The starting design is a 94-residue minibinder that lays its fourth and fifth helices against a MaoC domain protein dehydratase from Tissierellia, at a site made mostly of loops. Every structure and effect on binding described here is a computed estimate, not a measurement.

Target sequence: MFFEDYRIGQVFDEEIEDVIFSEEEIIEASEKYDPRDIHVDKEAARKSRFGELIAPGAYANLVLWAAWVRTGIDRDGVIAGTRILSCKWLRPVLANTRYRVKVEIVGKKRREGRNDGLVDFKMTAENPKGEIVTEYTAQALVRSKDGI

Starting design: GEKEFEELVNSEKWKKYGFSEELKNELKEAMEELKKIDDKKELKKFYKALDRKIDKVYKDIEGTENYDEKYKLVNGIDVGVTEFYYELFRRIPN

This is the structural model for those sequences.
């Protein structure tokens, strides 16, 4: 989709595959990027206030965002990410739990005299209880279809 | 996956928490039907119907006795079905 194709309030949900984290994925990524005991050691996590292994917040957001990217919807239009506008880790992201990902268009700003604009993508992920675990808004530079 | 699904629907916990044999047979039949679909669009359509059925099970256990244990069982079913669906989906060409 190009800049002109996006509408504020447009929601993508059925296009996005659900996400399930394995314990092995969480531990492997955490050992590289966020090696806190609650992310790499199941027994330490069990004894923690969380009671079980949890994913690092930033890692979880990358995996959830990849489900959006895999749709290919923004493939031809997106030039680059410009900003993270907001990131909220509201609940722990757990292994062996199905997360539903939604992306809503929440902002759109034409750049005058250019063939591109800024689009704001708000990602949410929900657990099976319908509770939001992360809320992540990324802004990207997006090509105009018509060279506006 | 499929193995984890079978273990859960055949478990003592299934009967203990009052999940019906009708639901078990319905879910087993749906998993067998998924195997027969050789088109990605039809597979996704069938899976979405199955997904709505699982969502109903999540809702039916809300506010009931032993909710936490029932939730863990339903969550295991949900993961097993979903992983099996994506395994089948990725195996189909195109």

On binder helix 4, Asp51 forms salt bridges with target Arg98 and Arg100, and Asp55 with the latter, while Tyr58 rests on target Pro128. On helix 5, Asp78 pairs with target Arg98, Val79 and Thr82 cover target Ile20, and Tyr67 and Tyr71 lie against target Lys129. Binder Lys44, Asn75 and Tyr86 hydrogen-bond to the target backbone at Glu14, Asn96 and Asp18, respectively. This design is the current lead until a variant outranks it.

The first trial makes D51T+Y58I+Y67I+N75D, and predicted binding trails far behind that of the current lead. The variant cannot be placed reliably on the target. It gives up the charge that paired with the target arginines, the rings beside target Pro128 and Lys129, and a backbone-binding amide, so no single mutation can be blamed.

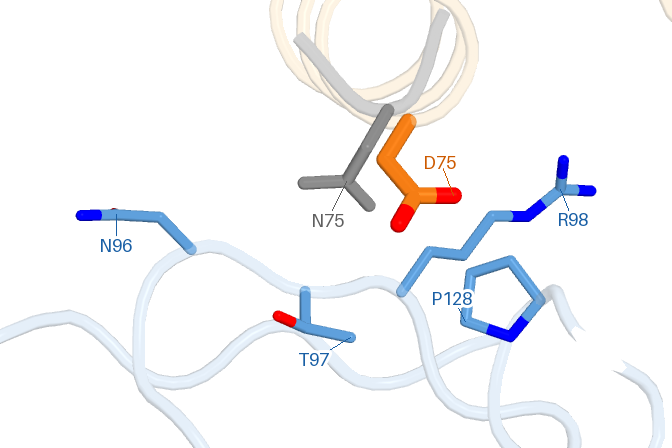
N75D is laid onto the earlier pose, with the old side chain gray, the new one orange, and target Asn96, Thr97, Arg98 and Pro128 blue. The close-ups each come from a single predicted structure, whose polar contacts are dashed; the discussion ignores those that don't recur across predictions.

Under Y85F+Y86H, modelled binding is greatly impaired. Binder Tyr85 has no consistent partner, whereas Tyr86 touches target Glu17 and bonds to the Asp18 backbone. Disturbing those contacts may matter, but no dependable pose emerges to show it.

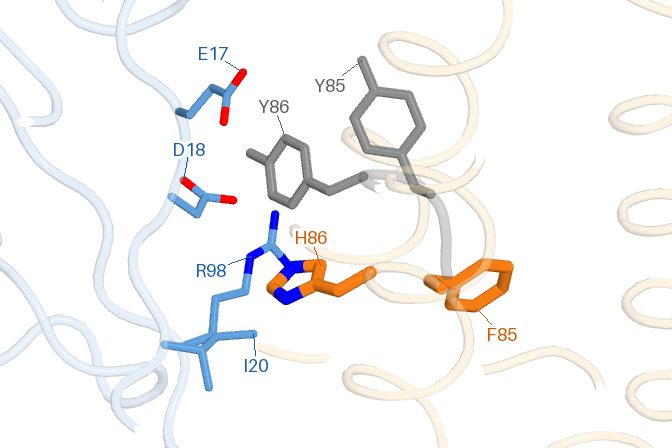
Y85F+Y86H is overlaid on the earlier pose beside target Glu17, Asp18, Ile20 and Arg98.

With D55A+Y58E+N75G+Y86F, computed affinity is much lower, and the binder's placement is uncertain. Alanine cannot keep the salt bridge to target Arg100, and glycine has no side chain to reach target Asn96 and tends to loosen helices. Any of the mutations could contribute.

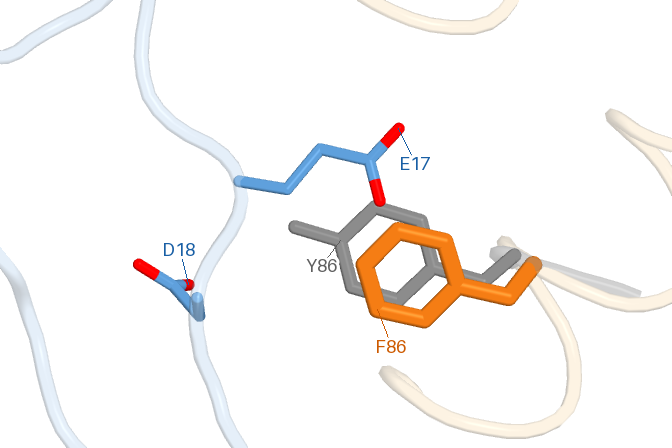
Y86F is superimposed on the earlier pose near target Glu17 and Asp18.

The D51S variant is set against the current lead, and its predicted binding is far superior. Binder Ser51 gives up the salt bridges to target Arg98 and Arg100 and only grazes Asp18 and Arg98. Meanwhile, binder Lys44 moves its backbone bond from target Glu14 to Glu15 and settles against Glu15 and Glu17. A plausible inference is that a small neutral group fits better than a carboxylate so near target Asp18. D51S is carried forward.

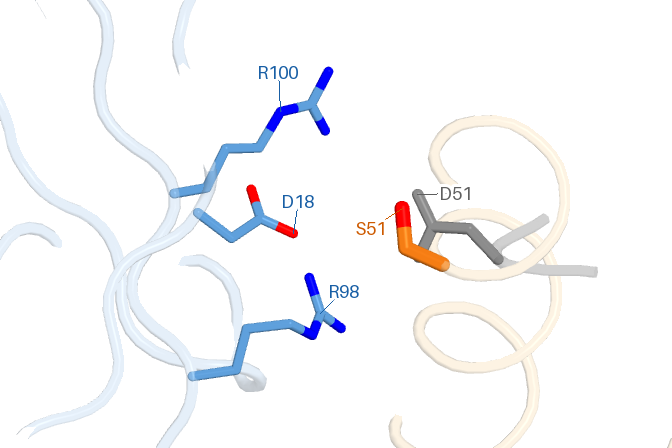
D51S is shown with target Asp18, Arg98 and Arg100.

Carrying R52K+I54F+V79M+L88K, the binder is expected to be much weaker than the current lead. Its Lys52 keeps the salt bridge to target Glu14, Met79 adds target Thr97 and Arg98 to valine's contacts, and positions 54 and 88 remain marginal or out of contact. However, binder Lys44 and Tyr47 lose hydrogen bonds to target Glu15 and Asp18, which may outweigh the gains.

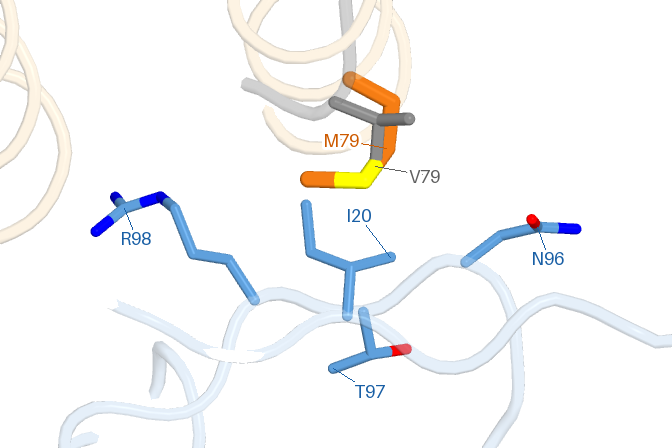
V79M appears among target Ile20, Asn96, Thr97 and Arg98.

The prediction for E62S+Y86I is that binding stays about the same. Binder position 62 loses a glancing contact with target Lys129, and position 86 loses its bond to the target Asp18 backbone. Neither seems essential here, and the current lead stands.

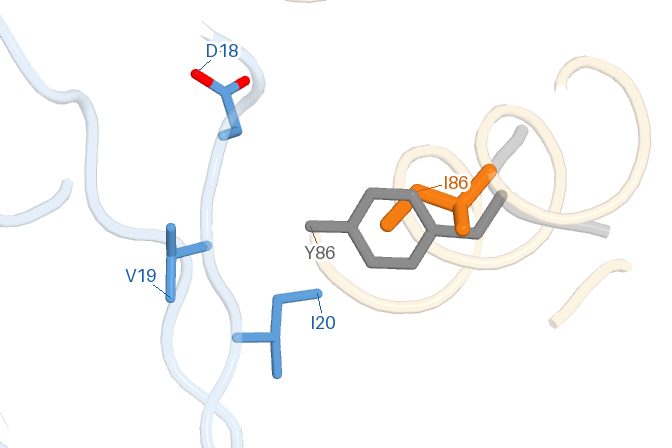
Y86I is drawn beside target Asp18, Val19 and Ile20.

Modelled binding by the Y67Q variant falls far short of the current lead's, and no trustworthy pose results. Binder Tyr67 only brushes target Lys129 beforehand, so its contacts do not explain so large a loss.

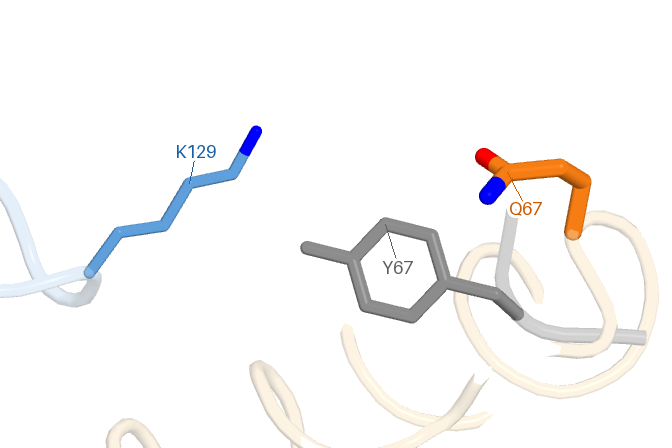
Y67Q is placed on the earlier pose near target Lys129.

Under Y58F+E62D, predicted binding is improved. Binder Phe58 still rests on target Pro128, a contact that needs no hydroxyl, and Asp62 still skims target Lys129. Elsewhere, binder Ser51 gains a hydrogen bond to target Arg100, and Lys48 replaces Arg52 as the binder's like charge near that arginine. The credit cannot be divided, and both mutations are kept.

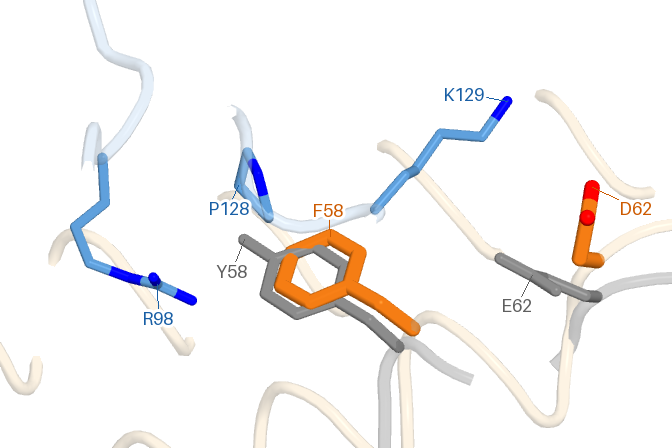
Y58F+E62D is shown with target Arg98, Pro128 and Lys129.

The computed affinity of the R52K+N75E variant is far lower, with no reliable pose. In the current lead, Arg52 pairs with target Glu14 and Asn75 bonds to the target Asn96 backbone. Glutamate's side chain cannot donate a hydrogen bond as an amide can, a possible cause, though R52K is equally suspect.

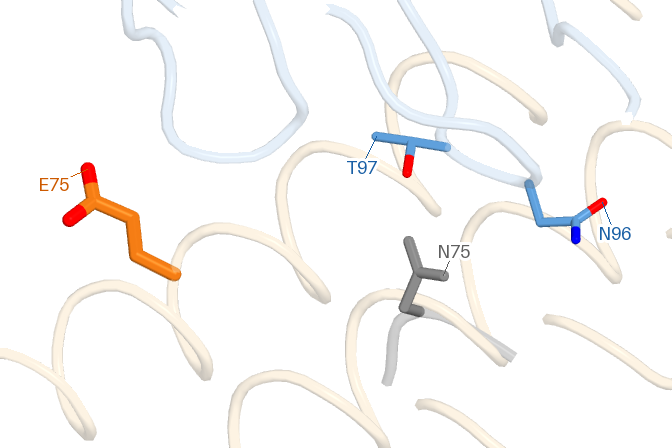
N75E is overlaid on the earlier pose beside target Asn96 and Thr97.

When D55T+F89Y is compared with the current lead, predicted binding is practically indistinguishable. Binder Thr55 trades salt bridges with target Arg98 and Arg100 for hydrogen bonds to Arg98 and the Pro128 backbone, plus contact with Lys129, which may compensate. The binder's ring at 89 stays at the edge of target Glu17. Neither mutation is kept.

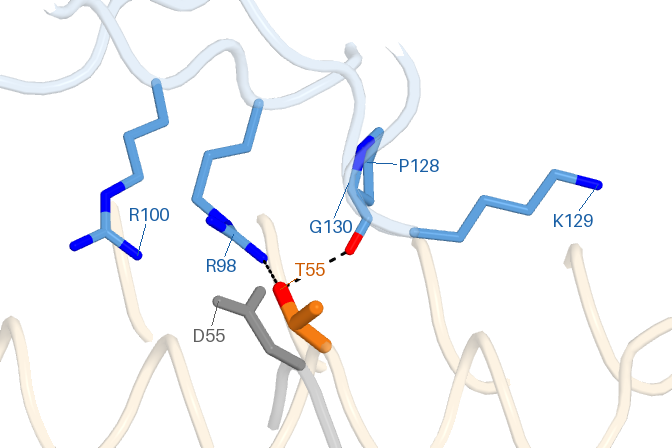
D55T appears with target Arg98, Arg100, Pro128 and Lys129.

Carrying D62R+Y67T, the design is predicted to be a far weaker binder. Its Arg62 turns a faint contact with target Lys129 into a backbone hydrogen bond, while Thr67 loses touch with the target and Ser51 loses its bond to target Arg100. The Y67Q result casts suspicion on Y67T, without isolating it.

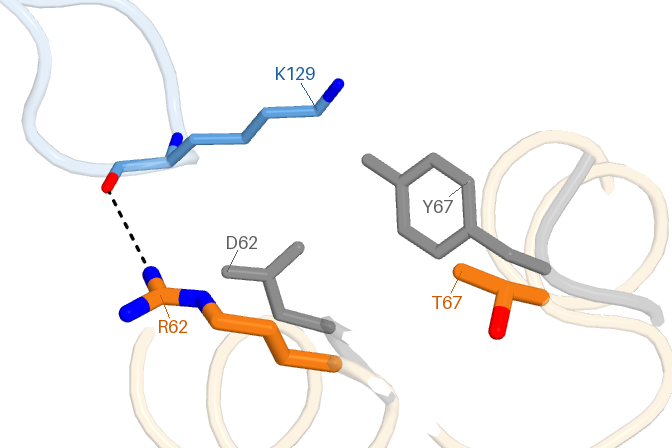
D62R+Y67T is drawn with target Lys129.

The expectation for K44L+D62K+E83R+Y86K is that it strengthens binding. Binder Leu44 lies against target Glu15 and Glu17, giving up lysine's hydrogen bond and salt bridge. Binder Lys62 now bonds to the target backbone at Lys129, and Lys86 preserves tyrosine's bond at target Asp18. Binder Arg83 covers target Ile20, which glutamate hardly reached, and bonds to Asn96. Long basic side chains plausibly suit these largely acidic loops, although no mutation is tested separately. All four join the current lead.

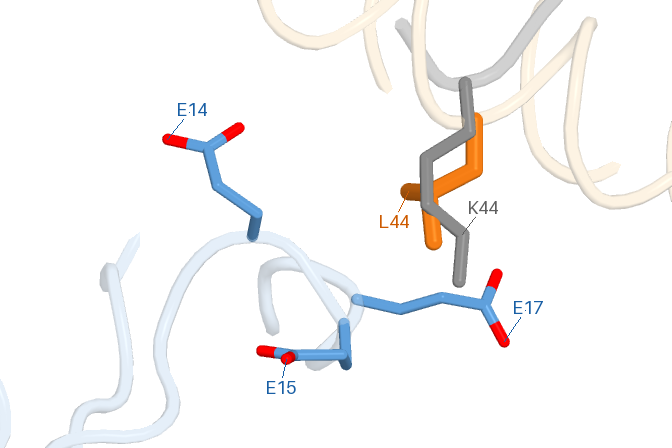
K44L is shown beside target Glu14, Glu15 and Glu17.

Computed binding by the F89Y variant resembles that of the current lead. Either ring lies against target Glu17, and the hydroxyl finds no new partner, so the binder keeps Phe89.

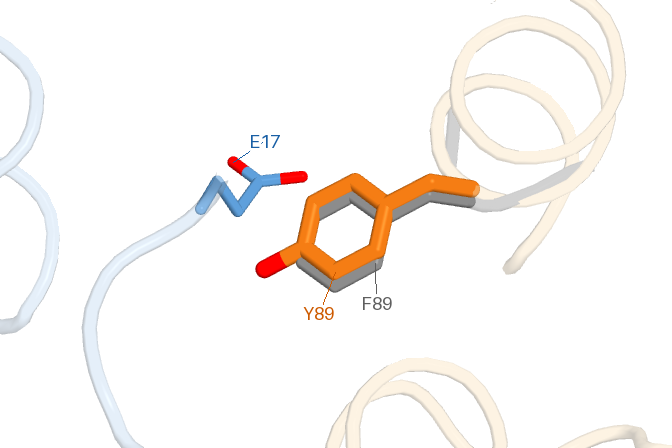
F89Y is drawn next to target Glu17.

Under V79M alone, modelled binding is preserved. Methionine extends valine's contacts with target Ile20 and Asn96 to Thr97 and Arg98, but binder Arg83 comes off Ile20, perhaps an even exchange. Valine stays. The earlier loss involving V79M may therefore reflect its companion mutations, although the background differs.

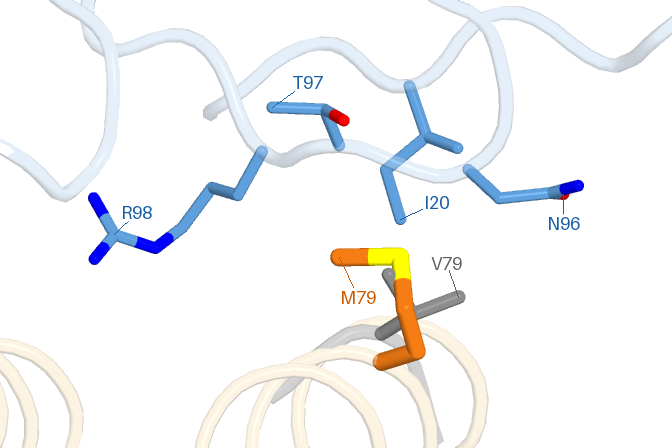
V79M is shown with target Ile20, Asn96, Thr97 and Arg98.

The F58W variant's predicted affinity is about the same as the current lead's. Tryptophan sits on target Pro128 as phenylalanine does, and binder Val79 gains contact with target Thr97. The smaller ring apparently suffices and is retained.

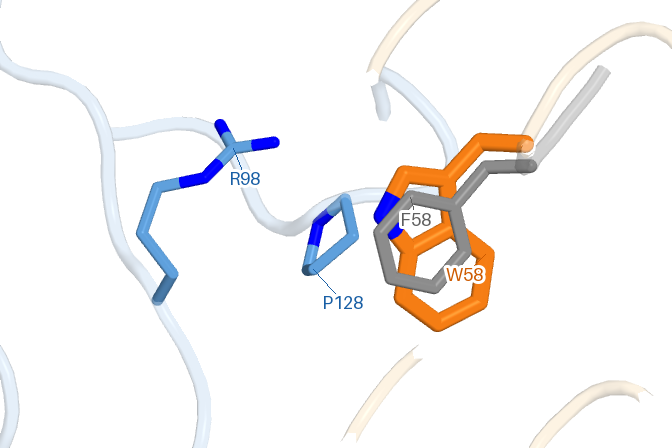
F58W appears beside target Arg98 and Pro128.

Set against the current lead, S51Q+Y85R is inferior in modelled binding. Binder position 51 shifts its hydrogen bond from target Arg100 to Arg98. Binder Arg85 replaces tyrosine's hydrogen bond to target Glu17 with a salt bridge, and Lys86 also pairs with that glutamate, but Lys48 loses its bond to the target Asp13 backbone. Added salt bridges evidently guarantee no gain, and either mutation could be responsible.

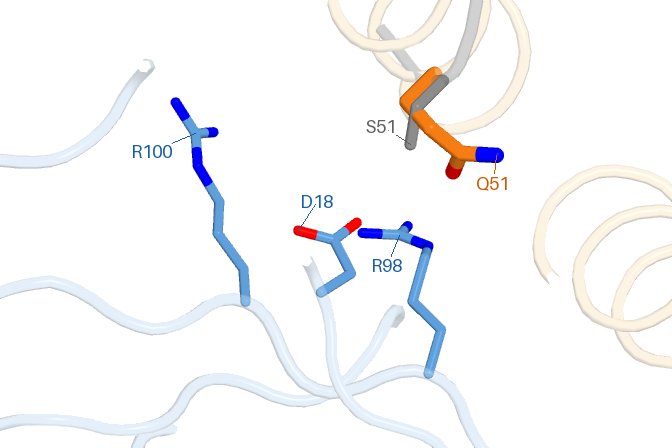
S51Q is drawn among target Asp18, Arg98 and Arg100.

Carrying K48F+Y67G, the design is expected to bind much as the current lead does, and is not adopted. Binder Phe48 lies against target Glu14, Asp18 and Arg100, sacrificing lysine's backbone bonds and salt bridge but removing a positive charge near Arg100. Binder Gly67 loses the light touch on target Lys129. The effects may cancel, or the tyrosine may matter less in this background.

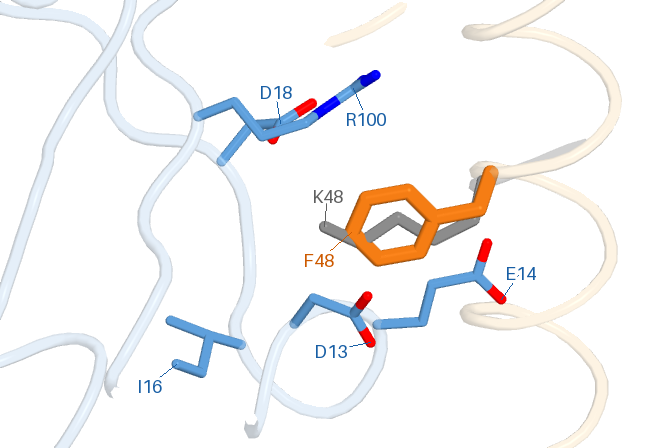
K48F is shown with target Asp13, Glu14, Ile16, Asp18 and Arg100.

The best design overall is the starting sequence with K44L+D51S+Y58F+E62K+E83R+Y86K. It is predicted to bind far better than the start, and its interface is modelled with confidence.

Final design: GEKEFEELVNSEKWKKYGFSEELKNELKEAMEELKKIDDKKELLKFYKALSRKIDKVFKDIKGTENYDEKYKLVNGIDVGVTRFYKELFRRIPN

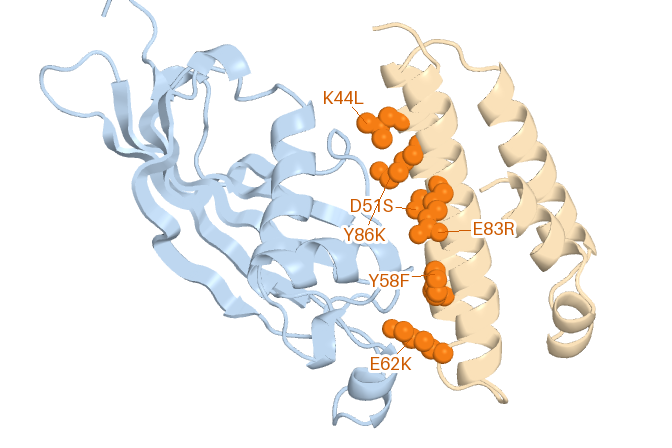
The final complex shows the target in pale blue, the binder in pale orange, and side chains that differ from the start as orange spheres.

The predictions favor a binder that serves both the target's acidic loop, from Asp13 to Asp18, and its neighboring Arg98 and Arg100. The clearest preference is for serine over aspartate at binder position 51, where those regions meet. Binder Asp55 and Asp78 pair with the arginines, though threonine appears tolerable at 55. Along the acidic loop, the favored binder combines hydrogen-bond donors and positive charges (Tyr47, Lys48, Arg52, Tyr85 and Lys86) with packing from Leu44 and Phe89. It also offers an aromatic ring at 58 for target Pro128, a hydrophobic side chain at 79 alongside Thr82 and Arg83 for target Ile20, and donors at 62 and 75 for exposed target backbone.

The predictions discourage replacing binder Asn75 or Arg52, although that evidence comes only from combined mutations. Binder Tyr67 also deserves caution despite its slight contact, since its removal is tolerated only in the variant pairing glycine with K48F. Extra bulk at binder positions 58, 79 or 89 brings no predicted benefit, and salt bridges are not worth adding without regard to the charges around them.